The starting design is a 93-residue helical minibinder directed at a YpoC-like domain-containing protein from Bacillus benzoevorans.

Target sequence: MMKEQRITFFLDEWEKVKDELHGRFSKREQNDVPELMKKGIALFYEMIFWCNKGSVEFSREELEQLDLKPINAVERLSFITSRPSNYHSYVQLTELFIELEKIFSKEQIMKKASKP

Starting binder sequence: NSVETMLKLIDIMFDLLDPFIDENGGKLTPEEMDVLKKISLSMFRVRIRLVKLFKKGDDEDSEEEIKELLKEMFKVLIRFLKIMVKVIKRNKD

Modelled complex:
Amino acid sequence: MMKEQRITFFLDEWEKVKDELHGRFSKREQNDVPELMKKGIALFYEMIFWCNKGSVEFSREELEQLDLKPINAVERLSFITSRPSNYHSYVQLTELFIELEKIFSKEQIMKKASKP
Amino acid sequence: NSVETMLKLIDIMFDLLDPFIDENGGKLTPEEMDVLKKISLSMFRVRIRLVKLFKKGDDEDSEEEIKELLKEMFKVLIRFLKIMVKVIKRNKD
């Protein structure tokens, strides 16, 4: 129960950041892409560590060791962090959030289905 | 080697295409923005496969995949150039 509420919080905060990034890349708004991407990257790391360890405390070096992560997450985040203002990084971060939400949802369903 | 060269090329493509998006994003229709998103996803899939091939090392089984990836890179570049030309022509007039 509490894990699901925390995940909803991360996704709601990401949605706000994503909407501002979309506004900048569509030239409707003059939002600060580097700062927004920094916030989005931090939210993703907090969410993925929460999904795996129940803690928002994270070390980026520990990402490779996590069981519940999007395919190729290490390389995708490496690209994103090296090019935070790049449109392609924004696209990839958006995909990572979608994939992580699906992974978390599937994990919760499987835990309910395979109860001892 | 050829995988390392292709990795450098795909990364150059990411870095050269980004200024177009930054300068012209507001001039794109929603449908064109969706095509750009699909191009970006395709480029990234190619990059991931190249990274895996690079880490795997030289392997005779990799040559078919290298050829397919090179073809995919050209297809993606052509799709981007088509949208670039379309947008430039539309805004020139």

The binder meets the target with its first two helices. On helix 1, F14 and I21 lie against target F79, H88 and Y87, while D15 and D22 form salt bridges with target R83 and R24. On helix 2, S40 hydrogen-bonds to target H88, L41 rests on target V91 and E95, and F44 sits among target R76, F79 and Q92. All structures and binding effects described here are computed, not measured. Each mutant is compared with the parent sequence, the leading design at that point.

## Mutant 1: F14Y, M43K, F44Y

The predicted effect of F14Y, M43K and F44Y is to weaken binding sharply. No reliable complex emerges, and the mutations are dropped. Both phenylalanines contact target F79 in the parent, so the added hydroxyls may be hard to accommodate there. M43K also places a charge at a site that grazes target H88.

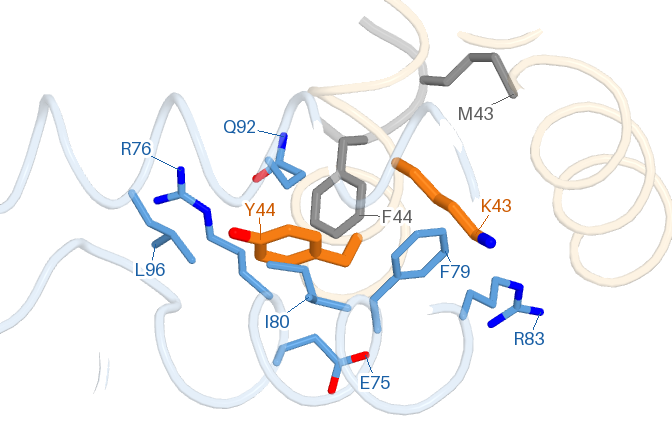
Binder F44Y and M43K, overlaid on the parent pose near target R76, F79 and Q92, with old side chains in gray, new ones in orange and target residues in blue. In every panel, a dashed line is a polar contact in that particular model; some don't hold up in repeat predictions, and the text doesn't count them.

## Mutant 2: L41S

Taken on its own, L41S appears in the model to strongly disfavor binding, and it is not kept. Leucine covers target V91 and E95, whereas the serine mutant has no dependable placement. This parent probably relies on that nonpolar coverage, which a small polar residue cannot supply.

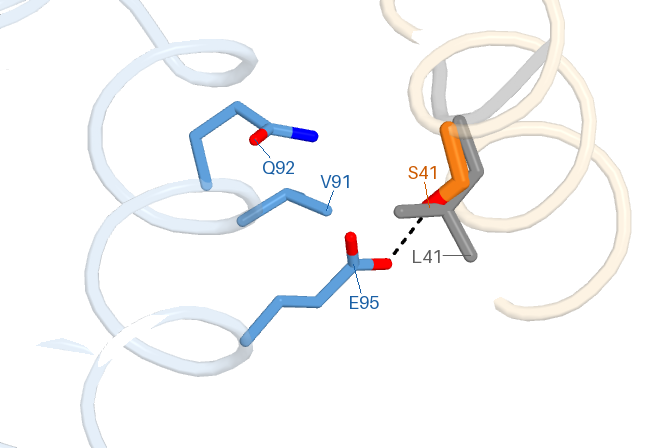
Binder L41S with target V91, Q92 and E95.

## Mutant 3: G25L, G26K, K37L, F44Q

For the G25L, G26K, K37L and F44Q mutant, predicted binding strength shrinks greatly, and the parent stands. Its docking is unresolved. Both glycines lie at the end of helix 1 beside target F25, S26 and K27, where a new lysine could be repelled. F44Q removes an aromatic contact, and K37L changes a marginal one near target V91. Their effects cannot be separated.

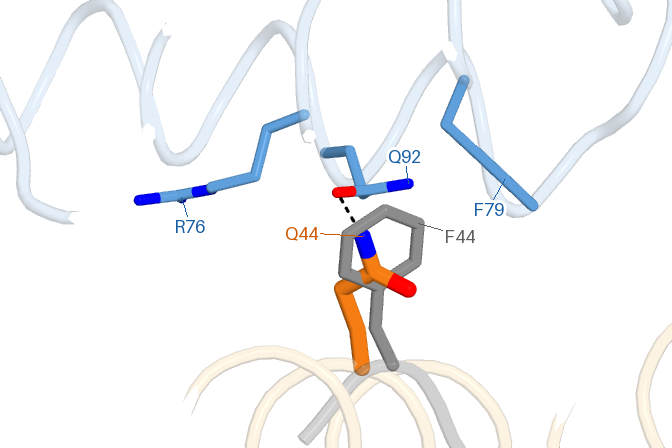
Binder F44Q with target R76, F79 and Q92.

## Mutant 4: D11E, F14Y, L36M, F44Y

The model output for D11E, F14Y, L36M and F44Y is severely impaired binding. The mutant finds no convincing orientation and is discarded. D11 and L36 only brush the target, near R83 and Y87 respectively. The tyrosine pair shared with mutant 1 is the likelier cause, although neither tyrosine is tested alone.

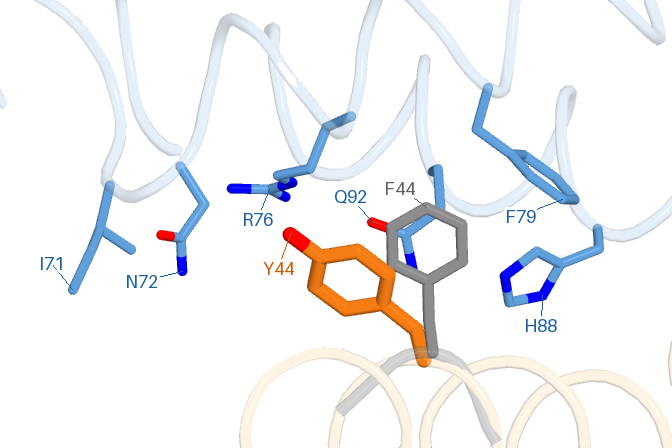
Binder F44Y with target R76, F79, H88 and Q92.

## Mutant 5: I21L, F44V, I48L

What I21L, F44V and I48L do to predicted binding is weaken it greatly. The complex is poorly defined, and the parent is retained. The leucines reshape side chains facing target Y87 (position 21) and target N72 and E75 (position 48). Valine is the largest change, and may be too short to span target R76, F79 and Q92.

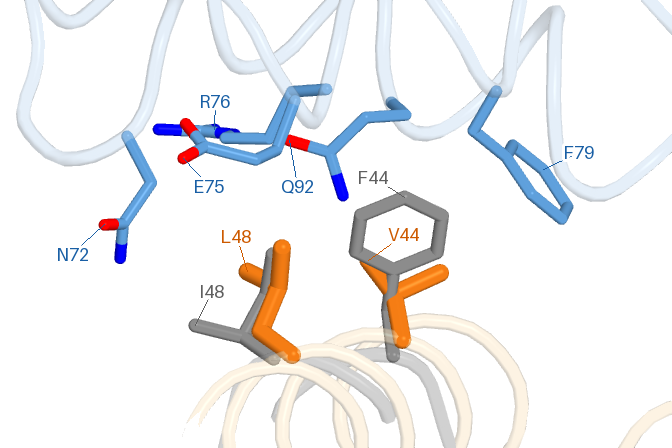
Binder I48L and F44V with target N72, E75, R76, F79 and Q92.

## Mutant 6: D11Q, I21L, S40Y

Taken together, D11Q, I21L and S40Y are predicted to strongly disfavor binding. They yield no credible pose and are set aside. S40 fits closely against target H88 and V91, so tyrosine could crowd the site and break the hydrogen bond to H88. The changes near target R83 and Y87 may also contribute.

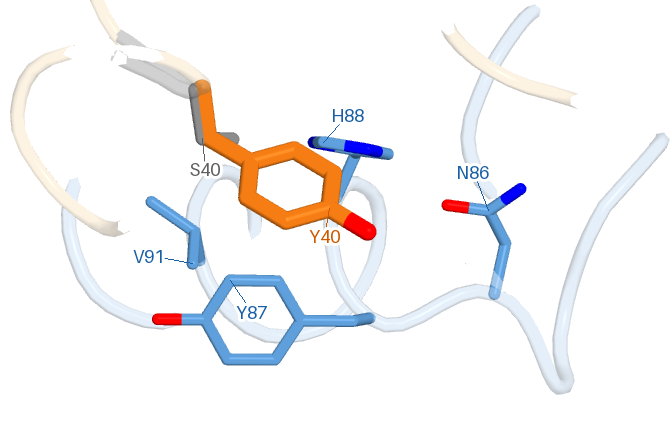
Binder S40Y, overlaid on the parent pose, with target Y87, H88 and V91.

## Mutant 7: K37R

For the K37R mutant, predicted binding strength persists at about the parent's level. Lysine skims target Y87, V91 and E95, while arginine settles against V91. Both are long and positive, which may explain why the closer contact brings no clear benefit. K37 is retained.

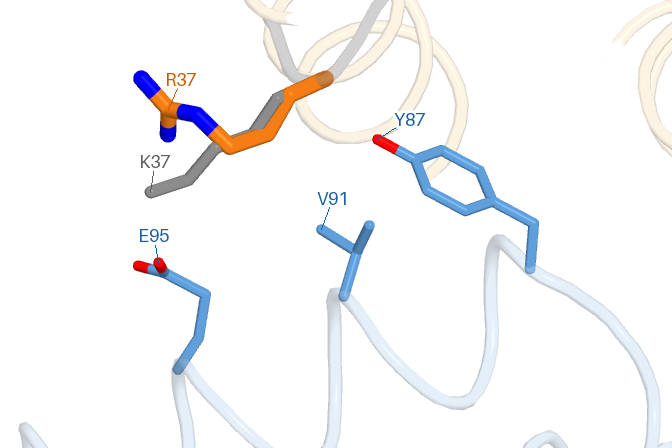
Binder K37R with target Y87, V91 and E95.

## Mutant 8: F14E, D18E, I21V, F44H

Modelling F14E, D18E, I21V and F44H gives severely impaired binding, with no trustworthy pose, and none is adopted. Both rings against target F79 give way to polar groups, and valine offers less surface to target Y87. The longer acid at position 18 may also misplace the hydrogen bond to that tyrosine's backbone.

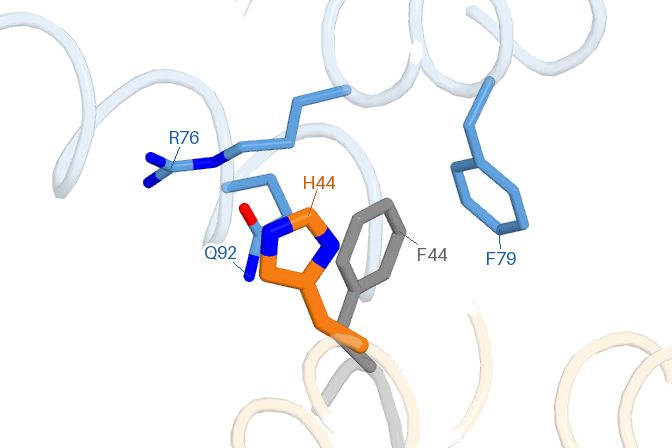
Binder F44H, overlaid on the parent pose, with target R76, F79 and Q92.

## Mutant 9: G26K, L41Q, F44M, R47D

The computed effect of G26K, L41Q, F44M and R47D is to weaken binding sharply. No settled arrangement is found, and the parent remains. R47D replaces a salt bridge to target E75 with a potential repulsion, although it removes a like charge near target R83. Contacts with target V91 and F79 are altered too, and a lysine arrives beside target K27, so no single cause stands out.

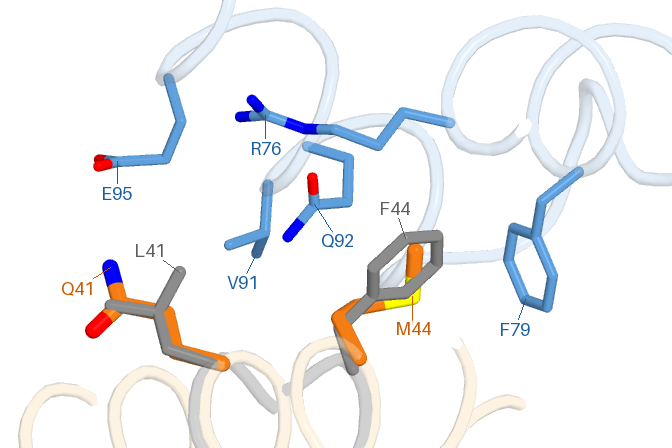
Binder F44M and L41Q, overlaid on the parent pose, with target F79, Q92, V91 and E95.

## Mutant 10: I66S

By itself, I66S appears to strongly disfavor binding in the prediction, and it is rejected. Neither residue at this helix 3 position makes lasting contact with the target. Elsewhere, binder D22 loses target R24, and binder K55 replaces R47 and I48 at target E75. The effect is presumably indirect, perhaps through looser packing within the binder.

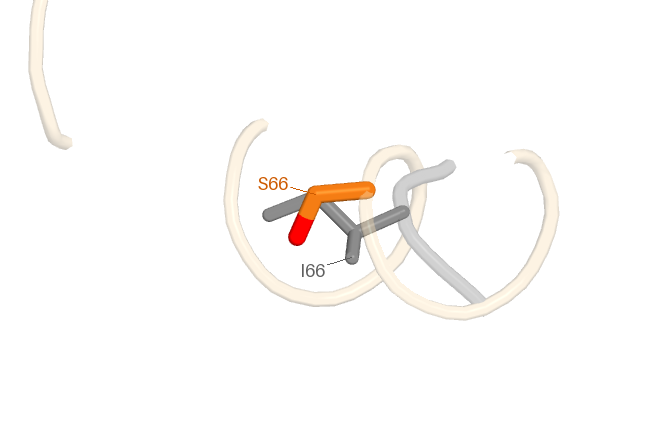
Binder I66S, with no target residue close enough to be drawn.

## Mutant 11: I21L, M33F, S62T

For the I21L, M33F and S62T mutant, predicted binding strength grows, and it becomes the parent sequence. M33 has only a glancing contact with target Y87, whereas F33 lies against target H22, F25 and S26. L21 keeps the contact with target Y87, and T62 stays off the interface. Binder L17 now reaches target Y87, and binder F14 and D18 gain hydrogen bonds to target N86.

The added aromatic surface is a plausible source of the gain, but it is not isolated. The contacts with target R24 and E75 lost in mutant 10 are also lost here, so they alone are unlikely to explain that earlier result.

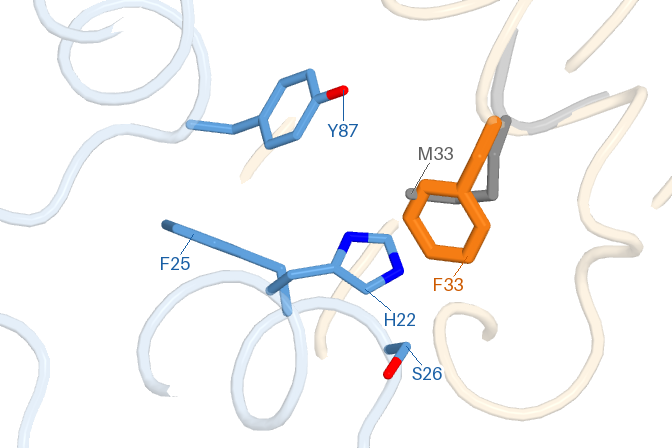
Binder M33F with target H22, F25, S26 and Y87.

## Mutant 12: D15F, D18K, L21M, L36Y

The prediction for D15F, D18K, L21M and L36Y is severely impaired binding. The mutant cannot be placed reliably and is dropped. It removes the acid paired with target R83 and reverses the charge of the residue hydrogen-bonded to target N86 and Y87. Two leucines against target Y87 also change, so polar and steric effects are confounded.

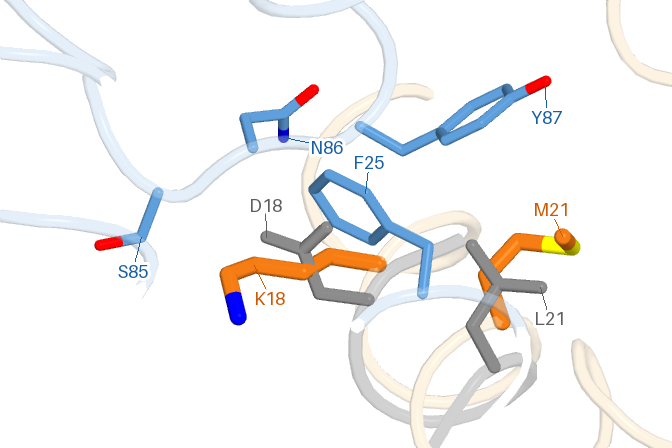
Binder D18K and L21M, overlaid on the parent pose, with target F25, N86 and Y87.

## Mutant 13: D15S

What D15S does to modelled binding is weaken it greatly, so D15 stays. Aspartate forms a salt bridge with target R83, while serine makes no persistent contact. Binder D22 also loses a salt bridge to target K27, and a new contact between binder I48 and target R76 does not compensate. Negative charge near target R83 seems useful in this parent.

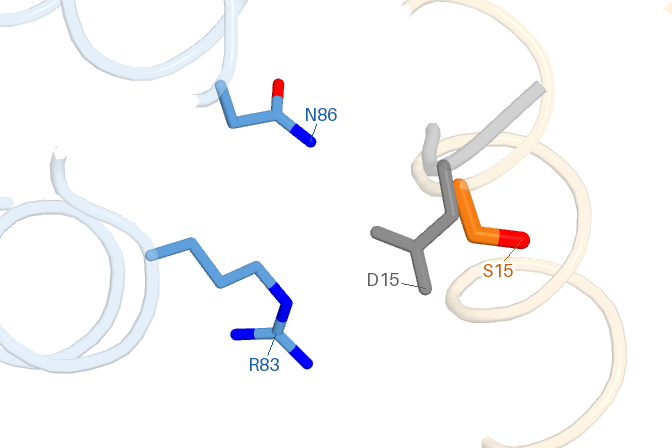
Binder D15S with target R83 and N86.

## Mutant 14: F14V, G25D, S40P

In combination, F14V, G25D and S40P are predicted to strongly disfavor binding. The binding mode is undetermined, and the parent is unchanged. Valine shortens the side chain facing target F79 and H88. Proline removes the hydroxyl bonded to target H88 and may distort helix 2. Either could mask any effect of the new acid near target K27.

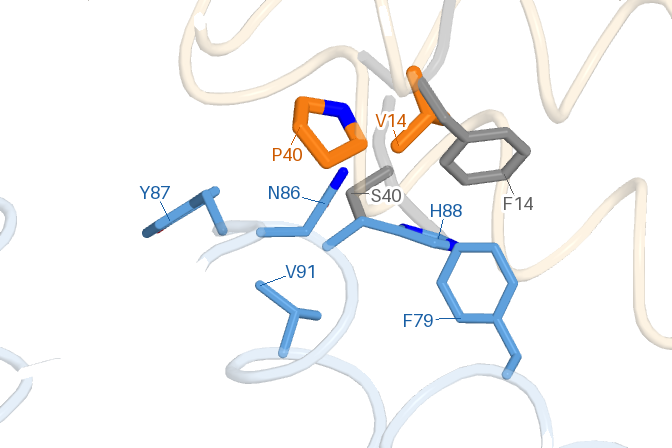
Binder F14V and S40P with target F79, H88 and V91.

## Mutant 15: G26D

For the G26D mutant, predicted binding strength grows, and the mutation is carried into the parent sequence. Glycine is only loosely associated with target S26 and K27, while aspartate lies against K27 and forms a salt bridge, suggesting a benefit from complementary charge. Binder D22 trades its own bridge to target K27 for a backbone hydrogen bond. Binder F33 gains target Y87 and binder R47 regains target E75, although binder D18 loses its bond to the target Y87 backbone.

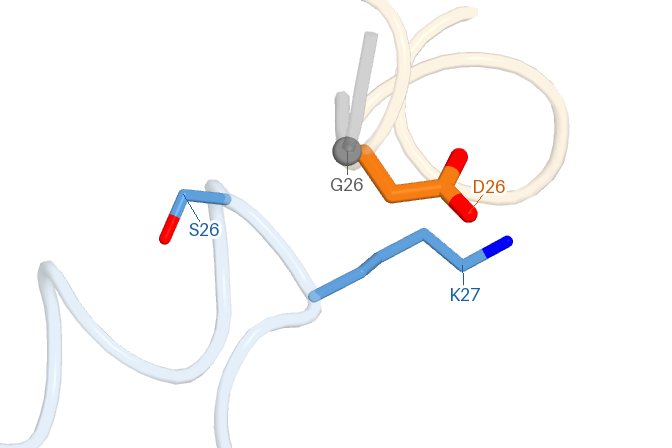
Binder G26D with target S26 and K27.

## Mutant 16: P30E

The model output for P30E is essentially unaltered binding, and P30 remains. Proline on helix 2 has no regular target partner, whereas glutamate hydrogen-bonds to target H22 and pairs with target R28. Binder D18 also recovers its bond to the target Y87 backbone. These polar contacts may only repay the cost of displacing water.

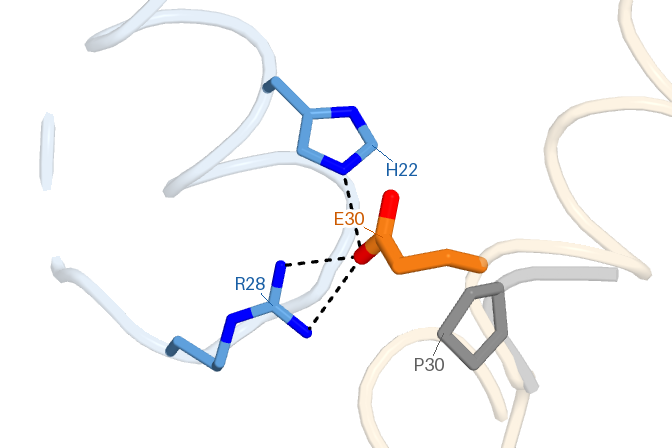
Binder P30E with target H22 and R28.

## Mutant 17: F14M, E23K, P30E, L41S

The predicted effect of F14M, E23K, P30E and L41S is to strengthen binding, and all four enter the parent sequence. M14 preserves the contacts with target F79 and H88, and its backbone hydrogen bond moves from target N86 to H88. E30 engages target H22, while position 23 remains marginal beside target K27. S41 exchanges leucine's packing for a hydrogen bond to target E95. Binder K37 and I48 gain target Y87 and R76, but binder D11 and D15 lose their salt bridges to target R83.

No single mutation can be credited. L41S is strongly unfavorable in the starting design's prediction and P30E is neutral alone, so context appears to matter. The broader interface acquired since mutant 2 may make leucine dispensable.

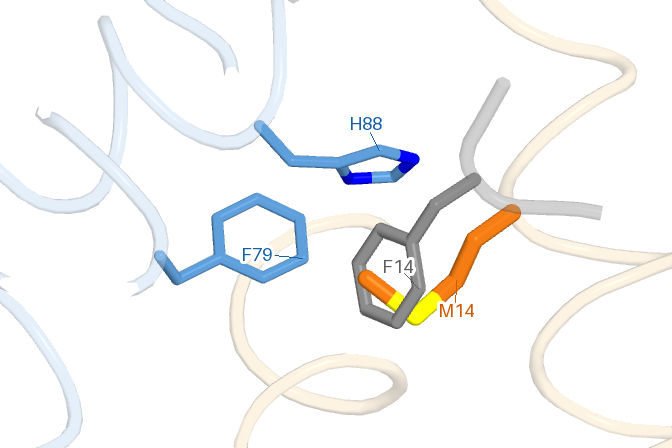
Binder F14M with target F79 and H88.

## Mutant 18: D18E, D22G, F44V

Taken together, D18E, D22G and F44V appear to strongly disfavor binding in the model, and they are discarded. The binder shifts position. V44 contacts target H88, V91 and Q92, abandoning R76 and F79. E18 loses the hydrogen bond to the target Y87 backbone, and G22 the one to target K27. New contacts around target R28 apparently fail to offset these losses and others at target H22 and S26.

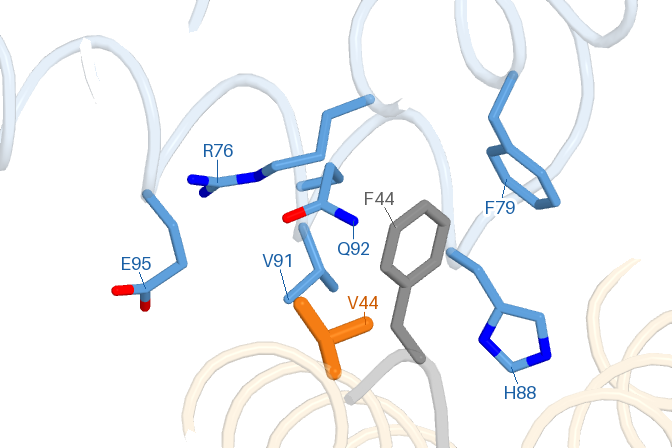
Binder F44V with target R76, F79, H88, V91 and Q92.

## Mutant 19: D26N

For the D26N mutant, predicted binding strength shrinks greatly, and D26 is kept. In this parent, aspartate rests against target K27 and shares a backbone hydrogen bond with target S26. The similarly sized but neutral asparagine gives no reliable complex, which suggests that charge matters. Earlier parents dock with glycine here, however, so charge alone does not explain the size of the loss.

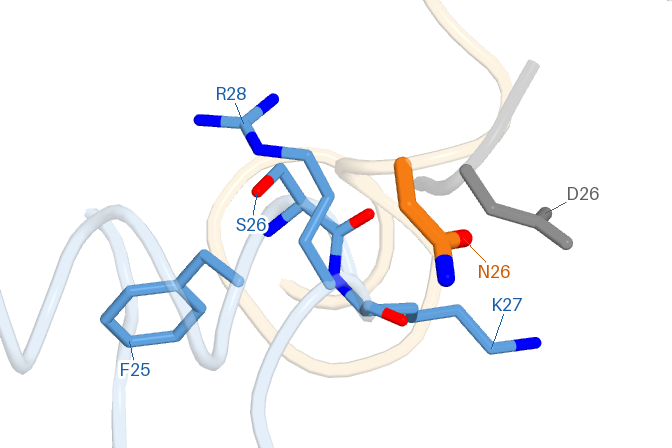
Binder D26N, overlaid on the parent pose, with target F25, S26, K27 and R28.

## Final design and target preferences

The best design overall is mutant 17, which carries F14M, I21L, E23K, G26D, P30E, M33F, L41S and S62T. It is predicted to bind far better than the starting design, with a confidently modelled interface.

Final binder sequence: NSVETMLKLIDIMMDLLDPFLDKNGDKLTEEEFDVLKKISSSMFRVRIRLVKLFKKGDDEDTEEEIKELLKEMFKVLIRFLKIMVKVIKRNKD

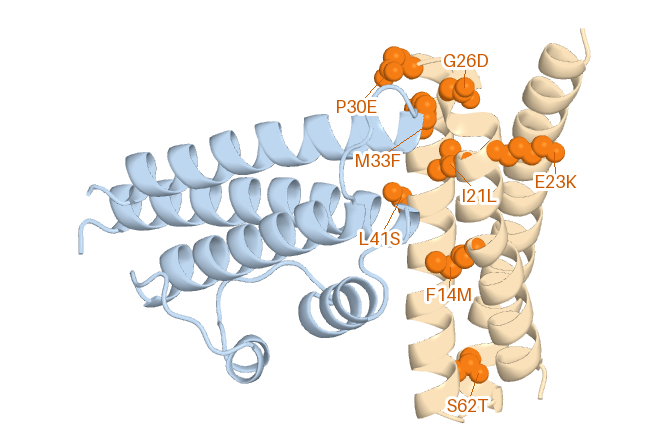
The final complex, with the target in pale blue, the binder in pale orange and side chains that differ from the start as orange spheres.

The predictions favor nonpolar coverage of target F79, Y87 and H88, supplied by methionine or phenylalanine at binder position 14, leucines at 17 and 21, and phenylalanine at 44. Every mutant that replaces F44 fares far worse in the model, although it is never changed alone. Phenylalanine at 33 extends this coverage to target H22, F25 and S26.

Among polar contacts, the clearest computed preference is for aspartate at binder position 26, beside target K27. The favored design also keeps D18 against target N86 and Y87, and a small hydroxyl at 40 for target H88. Aspartate is preferred to serine at 15, even though its bridge to target R83 is absent from the final model. Position 37 accepts lysine or arginine, and serine at 41 is tolerated only alongside other mutations.

The predictions argue against neutralizing binder D15 or D26 and, less directly, against replacing F44 or putting tyrosine or proline at 40. They also favor keeping binder I66, which appears to support the interface without touching the target.